Binder variants against a beta-lactamase hydrolase-like protein

The target is the beta-lactamase hydrolase-like protein phosphatase-like domain-containing protein from Hyphomicrobiales.

Target sequence: MEIRSVNEDFAVAGQIAPGNVAEIASAGFKSIVCNRPDTEDGAVPHDAVEEAARAAGLEFRFLPVVSGAITQEDVKGMAAILGELPHPVLAYCRSGTRCLNLYGLVQQIKG

Starting minibinder, 77 residues: SFNYGKMSEEERRQFRKSFPKFMAKNRRVGMEIQEENIEEMRRNGGYDPKEARLMVQDHEKFLASFERWHQEIISQR

Predicted structure:
Amino acid sequence: MEIRSVNEDFAVAGQIAPGNVAEIASAGFKSIVCNRPDTEDGAVPHDAVEEAARAAGLEFRFLPVVSGAITQEDVKGMAAILGELPHPVLAYCRSGTRCLNLYGLVQQIKG
Amino acid sequence: SFNYGKMSEEERRQFRKSFPKFMAKNRRVGMEIQEENIEEMRRNGGYDPKEARLMVQDHEKFLASFERWHQEIISQR
Repeated sequence: MEIRSVNEDFAVAGQIAPGNVAEIASAGFKSIVCNRPDTEDGAVPHDAVEEAARAAGLEFRFLPVVSGAITQEDVKGMAAILGELPHPVLAYCRSGTRCLNLYGLVQQIKG
Repeated sequence: SFNYGKMSEEERRQFRKSFPKFMAKNRRVGMEIQEENIEEMRRNGGYDPKEARLMVQDHEKFLASFERWHQEIISQR
């Protein structure tokens, strides 16, 4: 599993499985965010990852974003989630780029 | 929370000014991530050209939607 650090508070990854969560916790992450809809081909249902995250003491949020259909609510929702969660946060989607781009938009609106 | 319509004029100006640089950075870094993901697939012996195309298309679609999102935001009252 490849984790790409964006800064000291945020990193991105492609699709993860429940079995990856121990590794993520050991790396020092406090929270996981899933940006991938469960309906995408190849997606692992987010609730399986959430169960593993909570068992490992991590916070978890689900904010599915469709790549071609980003909305104001997606950006506002992610901003709210990142403000609530303990850092550092790992966000994941298909390849990590959706998470990267969404995070970038959030940073643009933080001033 | 963020609200473009409630921002000062200076804040709005800075938001609009920074967007092209943000887009250029996101395009570049996203391409690097895609190249790394594709190379990892090759190294692991599981290269899947359909998945590689979907990763690239996913990034391109998201970037295209950024411009629409930006226009929607800056048009708010």

All structures and binding outcomes described here come from computation, not from measurement.

The first variant puts G30N into helix 1 of the starting design, and the mutation is predicted to be harmful. The binder's G30 only grazes target T97 and L100, and with asparagine there the complex cannot be modelled reliably. The lack of a side chain probably lets the helix lie close to the target. The starting design remains the running best.

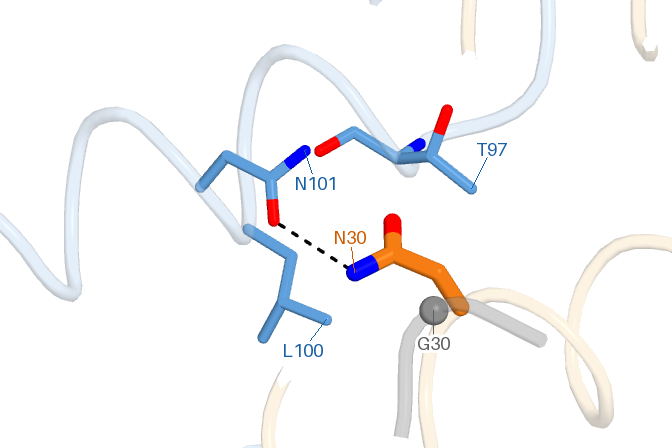
G30N beside target T97, L100 and N101, with the old residue in gray, the new one in orange and the target's residues in blue. Only one of the repeated predictions is pictured each time, with dashes for its possible hydrogen bonds; the text follows the consensus of the predictions, so the two can differ.

W69F, in binder helix 2, leaves predicted affinity about the same. Tryptophan rests against target Q72, V75, L105 and I109, while phenylalanine gives up I109, keeps the others and adds I70 and T71. Either aromatic ring seems able to cover this largely nonpolar patch. The running best keeps W69.

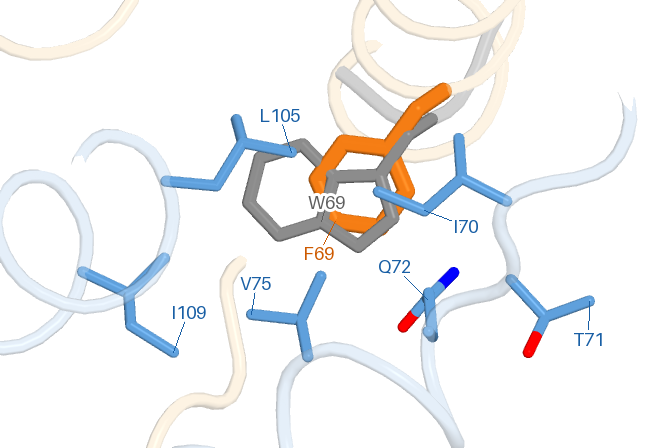
W69F among target I70, T71, Q72, V75, L105 and I109.

F2L, in the binder's N-terminal loop, is predicted to be harmless. Leucine retains the phenylalanine's contact with target I109 and also reaches V75 and K76. A ring appears unnecessary here, but touching more residues brings no advantage, and the mutation is not carried forward.

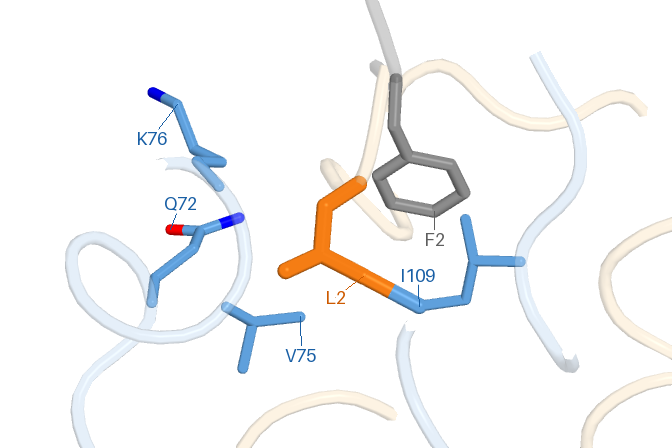
F2L with target Q72, V75, K76 and I109.

With K61H in helix 2, the modelled interaction is essentially unchanged. Histidine leans on target S67 as lysine does, while binder W69 loses its contact with target Q72. The lysine's positive charge seems to matter little at this loop. K61 stays.

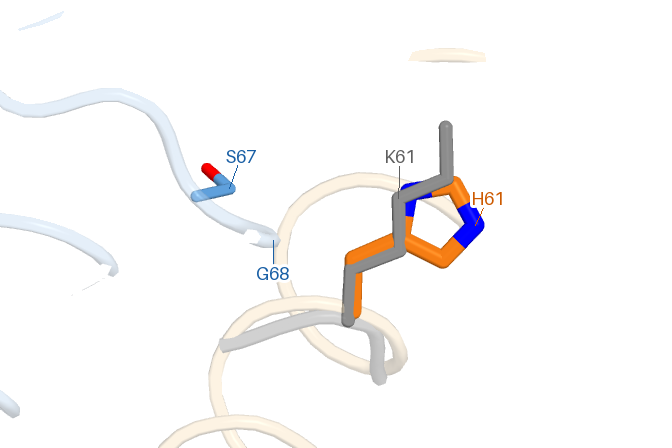
K61H next to target S67 and G68.

E51I, also in helix 2, is a predicted loss. The binder's glutamate forms a salt bridge with target R94, and the isoleucine variant has no dependable placement on the target. A nonpolar side chain cannot balance the arginine's charge, which is the likely cause. E51 is retained.

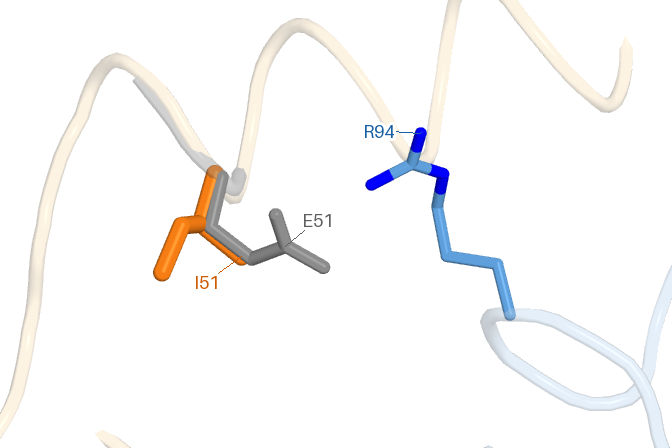
E51I near target R94, with the variant laid onto the earlier design's pose.

The F62R variant is expected to be a weaker binder and is set aside. From the middle of binder helix 2, F62 nestles among target V65, S67, I70, R98 and N101. With arginine, the binding arrangement becomes uncertain. The mutation plausibly costs twice, removing a well-enclosed ring and bringing a positive charge close to target R98.

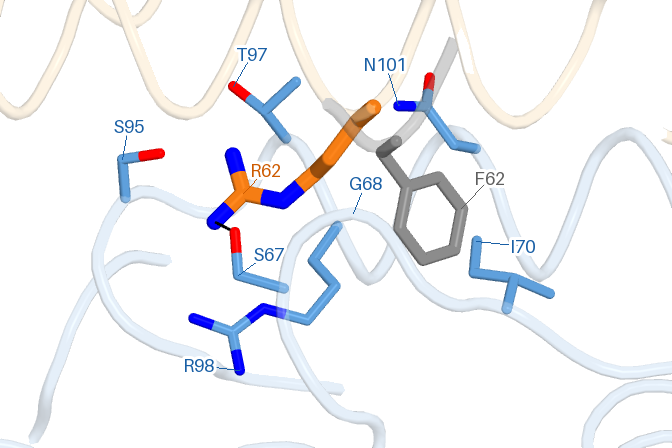
F62R surrounded by target residues including S67, I70, R98 and N101.

K50R makes no appreciable difference to predicted affinity. In binder helix 2, lysine only brushes target D41, whereas arginine forms a salt bridge with it. The pair may be exposed enough for water to screen its attraction. The running best is unchanged.

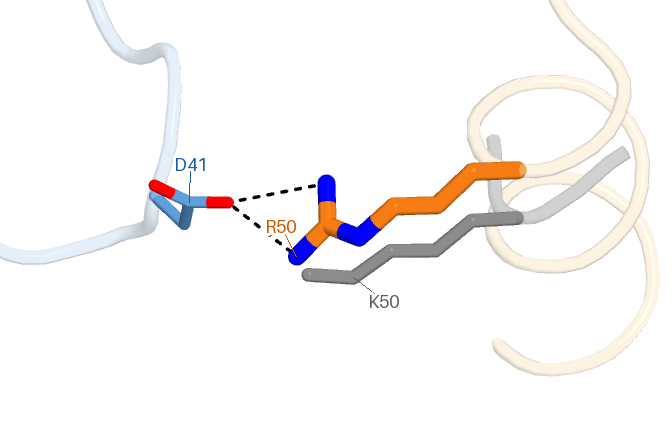
K50R opposite target D41.

H59S in helix 2 is predicted to be harmless. Histidine lies against target T97 and hydrogen-bonds to N101, while the shorter serine hardly reaches T97. Elsewhere, binder E40 gains a hydrogen bond to the backbone of target M1. Either this compensates or the histidine's contacts contribute little. The mutation is not adopted.

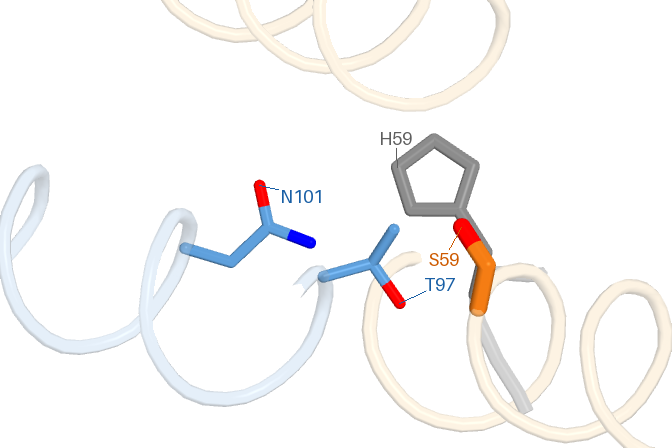
H59S with target T97 and N101.

For N37H in helix 1, predicted binding holds level. Asparagine hydrogen-bonds to the backbone of target S95, and histidine trades this for a faint contact with R94. Binder D58 lets go of target S67 and forms a salt bridge with target R94, while binder S65 gains a hydrogen bond to the backbone of target I70. These shifts may roughly cancel, and N37 stays.

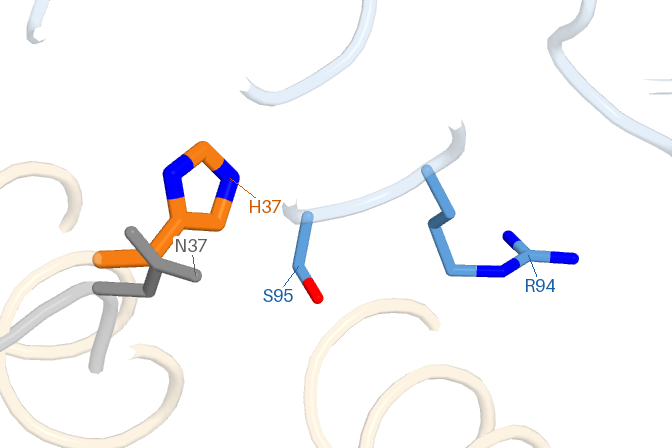
N37H beside target R94 and S95.

V29I is predicted to be neutral. Both side chains extend from binder helix 1 to rest on target L100. The extra carbon apparently fits but finds no new partner, so the running best keeps valine.

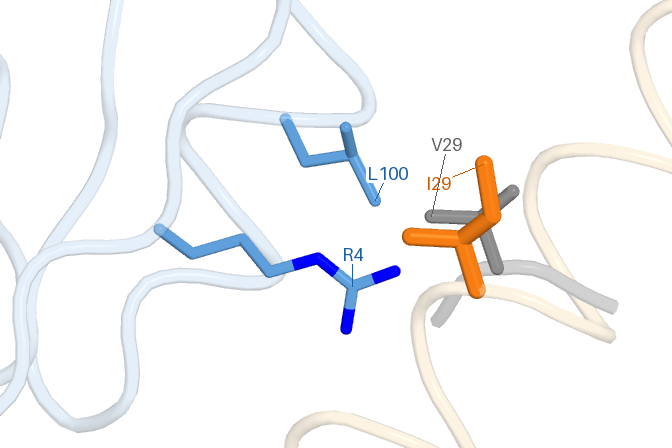
V29I with target R4 and L100.

With N26T in helix 1, the modelled interaction gets weaker. Asparagine both presses against target N101 and hydrogen-bonds to it, whereas the threonine variant yields no trustworthy model of the complex. Threonine is polar too, but its short, branched side chain probably cannot reproduce the amide's reach and bonding geometry. N26 is kept.

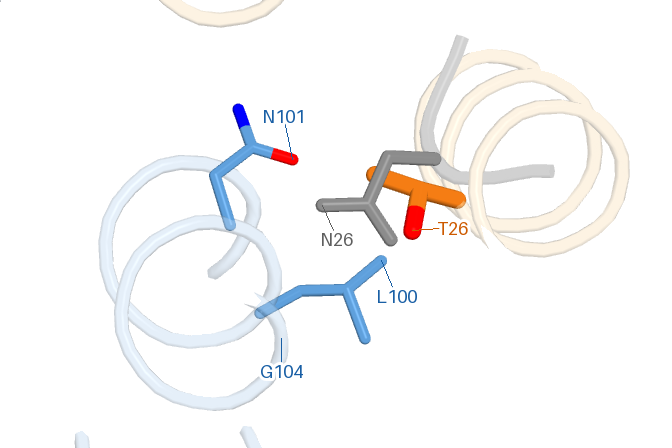
N26T near target L100, N101 and G104.

S18Q, earlier in the same helix, gives neither a predicted gain nor a loss. The serine's hydrogen bond to target Q108 gives way to a glancing contact from glutamine, which suggests that this bond is dispensable. The running best still has S18.

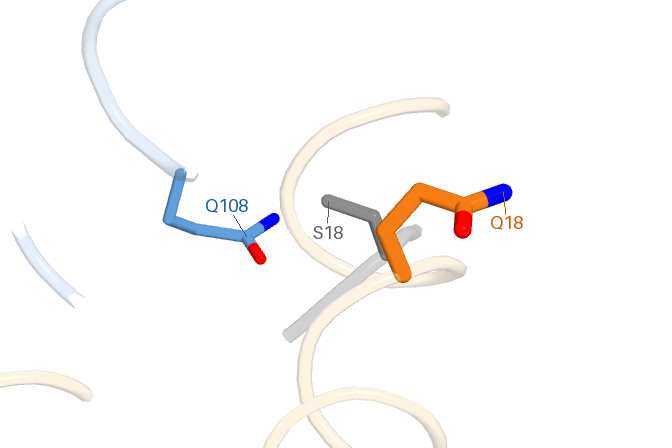
S18Q facing target Q108.

K50Q is predicted to be harmless. Glutamine has no persistent contact in place of the lysine's marginal one with target D41, and binder W69 slips away from target Q72. Since lysine, arginine and glutamine all fare alike, charge at binder position 50 seems unimportant. The starting design is still the running best.

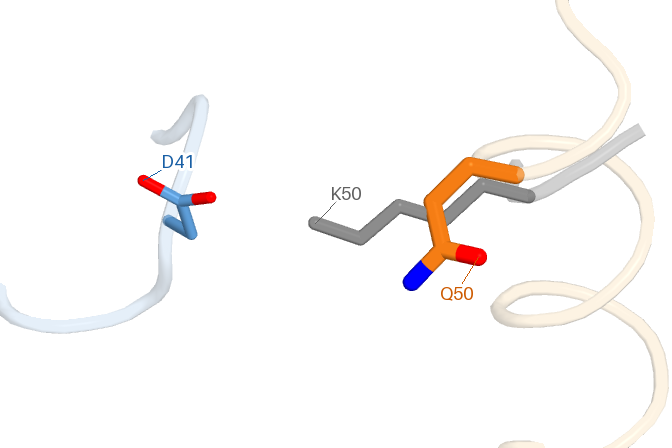
K50Q shown with target D41.

F22M in helix 1 is predicted to be helpful and becomes the running best. Phenylalanine lies across target G104, L105 and Q108. Methionine keeps G104 and Q108 but leaves L105, and binder N26, one turn away, now settles against target L100. A flexible side chain may fit the shallow surface over the target's glycine better than a rigid ring, letting the binder helix seat more comfortably.

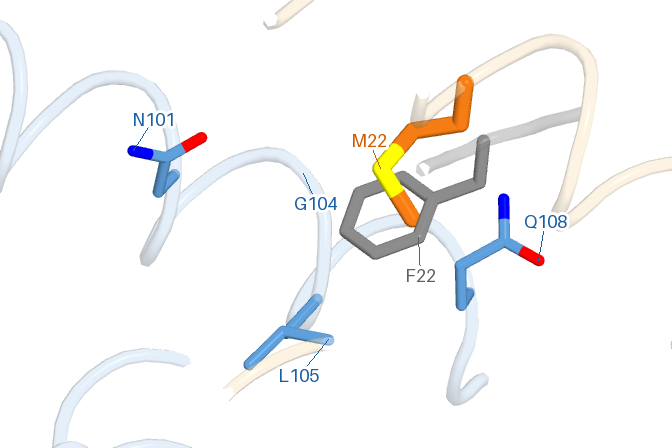
F22M against target N101, G104, L105 and Q108.

When L63M is added to the F22M design, predicted affinity is lower. Both leucine and methionine in binder helix 2 only skim target N101, so the direct contact does not explain the result. Elsewhere, binder E32 and R43 lose their salt bridges to target R4 and E2, respectively, and binder N26 comes off target L100. Those losses may outweigh new hydrogen bonds from binder Q34 to target S95 and T97, and from binder S65 to the backbone of target I70. L63 stays.

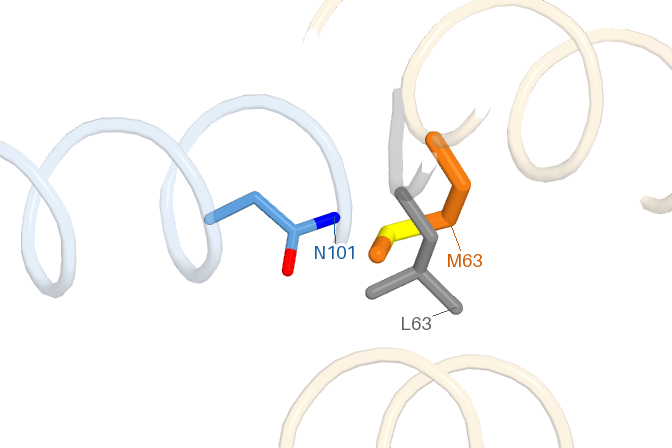
L63M near target N101.

F15N in helix 1 is a large predicted loss and is dropped. The phenylalanine ring lies against target Q108, and with asparagine no reliable bound arrangement emerges. A small polar side chain cannot cover the same surface. The ring may also support the binder's own fold, since its limited target contact hardly accounts for so large an effect.

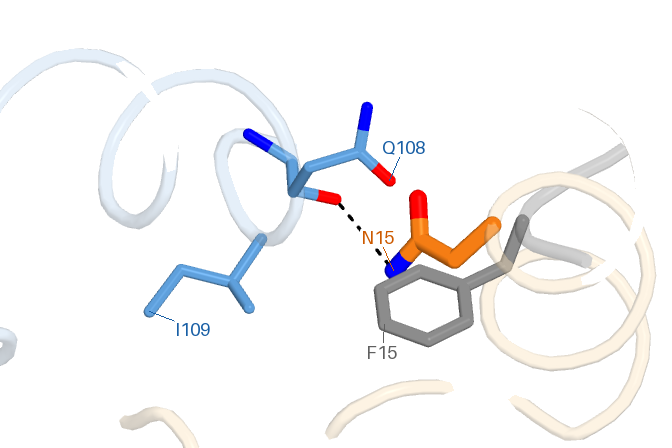
F15N beside target Q108 and I109.

The I33V variant is expected to be a weaker binder than the running best. Valine in helix 1 still meets target R4 and T97, as isoleucine does, but binder N26 no longer rests on target L100. The smaller side chain probably fills the space less completely despite having the same neighbours. I33 is retained.

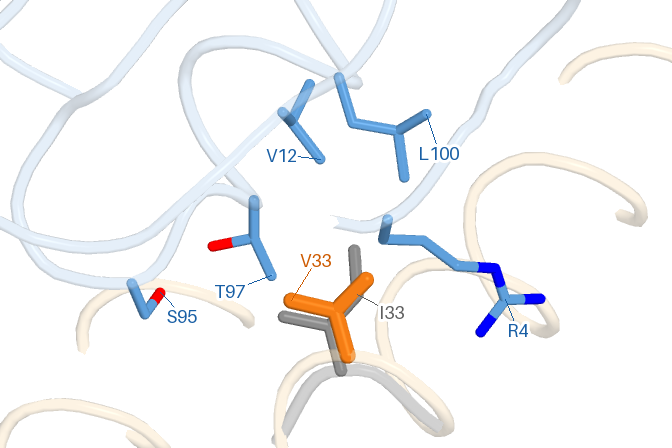
I33V among target R4, V12, S95, T97 and L100.

With F66W in helix 2, the modelled interaction gets much stronger. Tryptophan keeps the phenylalanine's contacts with target N101 and L105, extends to G104 and hydrogen-bonds to Q108, which loses its bond to binder S18. Binder F62 exchanges target V65 for L102 and L105, and binder S65 gains a hydrogen bond to the backbone of target S67. Broader coverage of the target helix and the indole's hydrogen-bond donor may both contribute. F22M/F66W is now the running best.

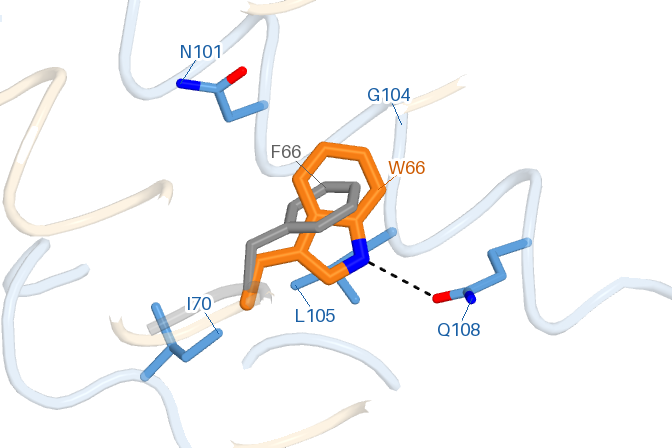
F66W with target I70, N101, G104, L105 and Q108.

W66M, at the same position, is a further predicted gain and is adopted. Methionine touches target N101 and L105 but gives up G104 and the bond to Q108, which now hydrogen-bonds to binder S18 and the backbone of binder F19. Binder F62 leaves target L105, and binder S65 rests on target G68 while losing its hydrogen bonds to the backbone of S67 and G68. Methionine has the same partners as the original phenylalanine, so these alone do not explain why it outranks both rings. Its flexibility may allow a closer fit while leaving target Q108 free to engage binder helix 1.

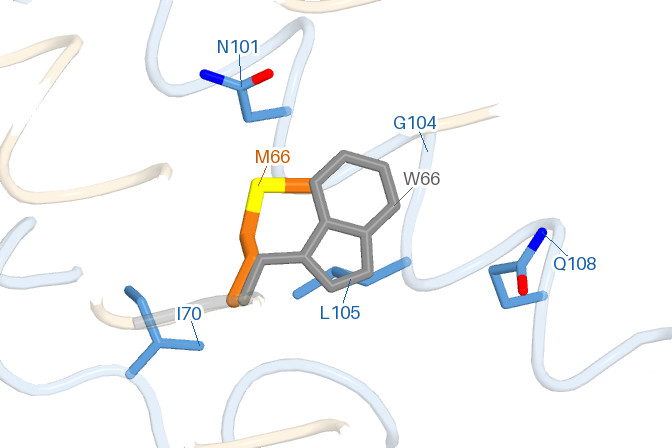
W66M with target I70, N101, G104, L105 and Q108.

The best design overall is F22M/F66M relative to the start, and it is expected to be a far stronger binder than the starting design.

Final sequence: SFNYGKMSEEERRQFRKSFPKMMAKNRRVGMEIQEENIEEMRRNGGYDPKEARLMVQDHEKFLASMERWHQEIISQR

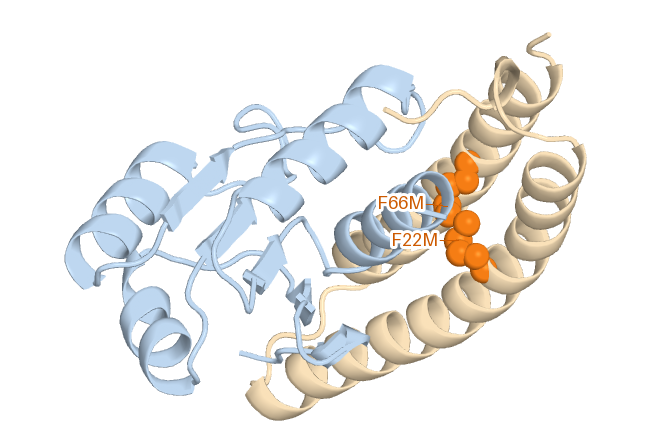
The whole final complex, with the target in pale blue, the binder in pale orange and the changed side chains, M22 and M66, as orange spheres.

Against this target, the predictions favor a binder that lays well-fitted nonpolar side chains from two helices along the target helix running from T97 to I109. Methionine is preferred to phenylalanine at binder position 22, over target G104 and Q108. At binder position 66, over target N101 and L105, methionine ranks first, tryptophan second and phenylalanine last, so fit appears to count for more than size. The modelled interface also relies on binder F15 against target Q108, binder F62 between the target's S67 loop and its helix, and the full bulk of binder I33 against target R4 and T97. At binder position 69, either tryptophan or phenylalanine serves.

Among polar contacts, the predictions favor asparagine at binder position 26 for target N101 and glutamate at binder position 51 for target R94. Binder positions 2, 18, 29, 37, 50, 59 and 61 tolerate the substitutions tried without a predicted benefit, even where a salt bridge is added. The changes to avoid are those that lower predicted affinity: crowding the binder's G30, putting polar or charged residues in place of F15 or F62, shortening N26 or I33, making E51 nonpolar, and exchanging L63 for methionine.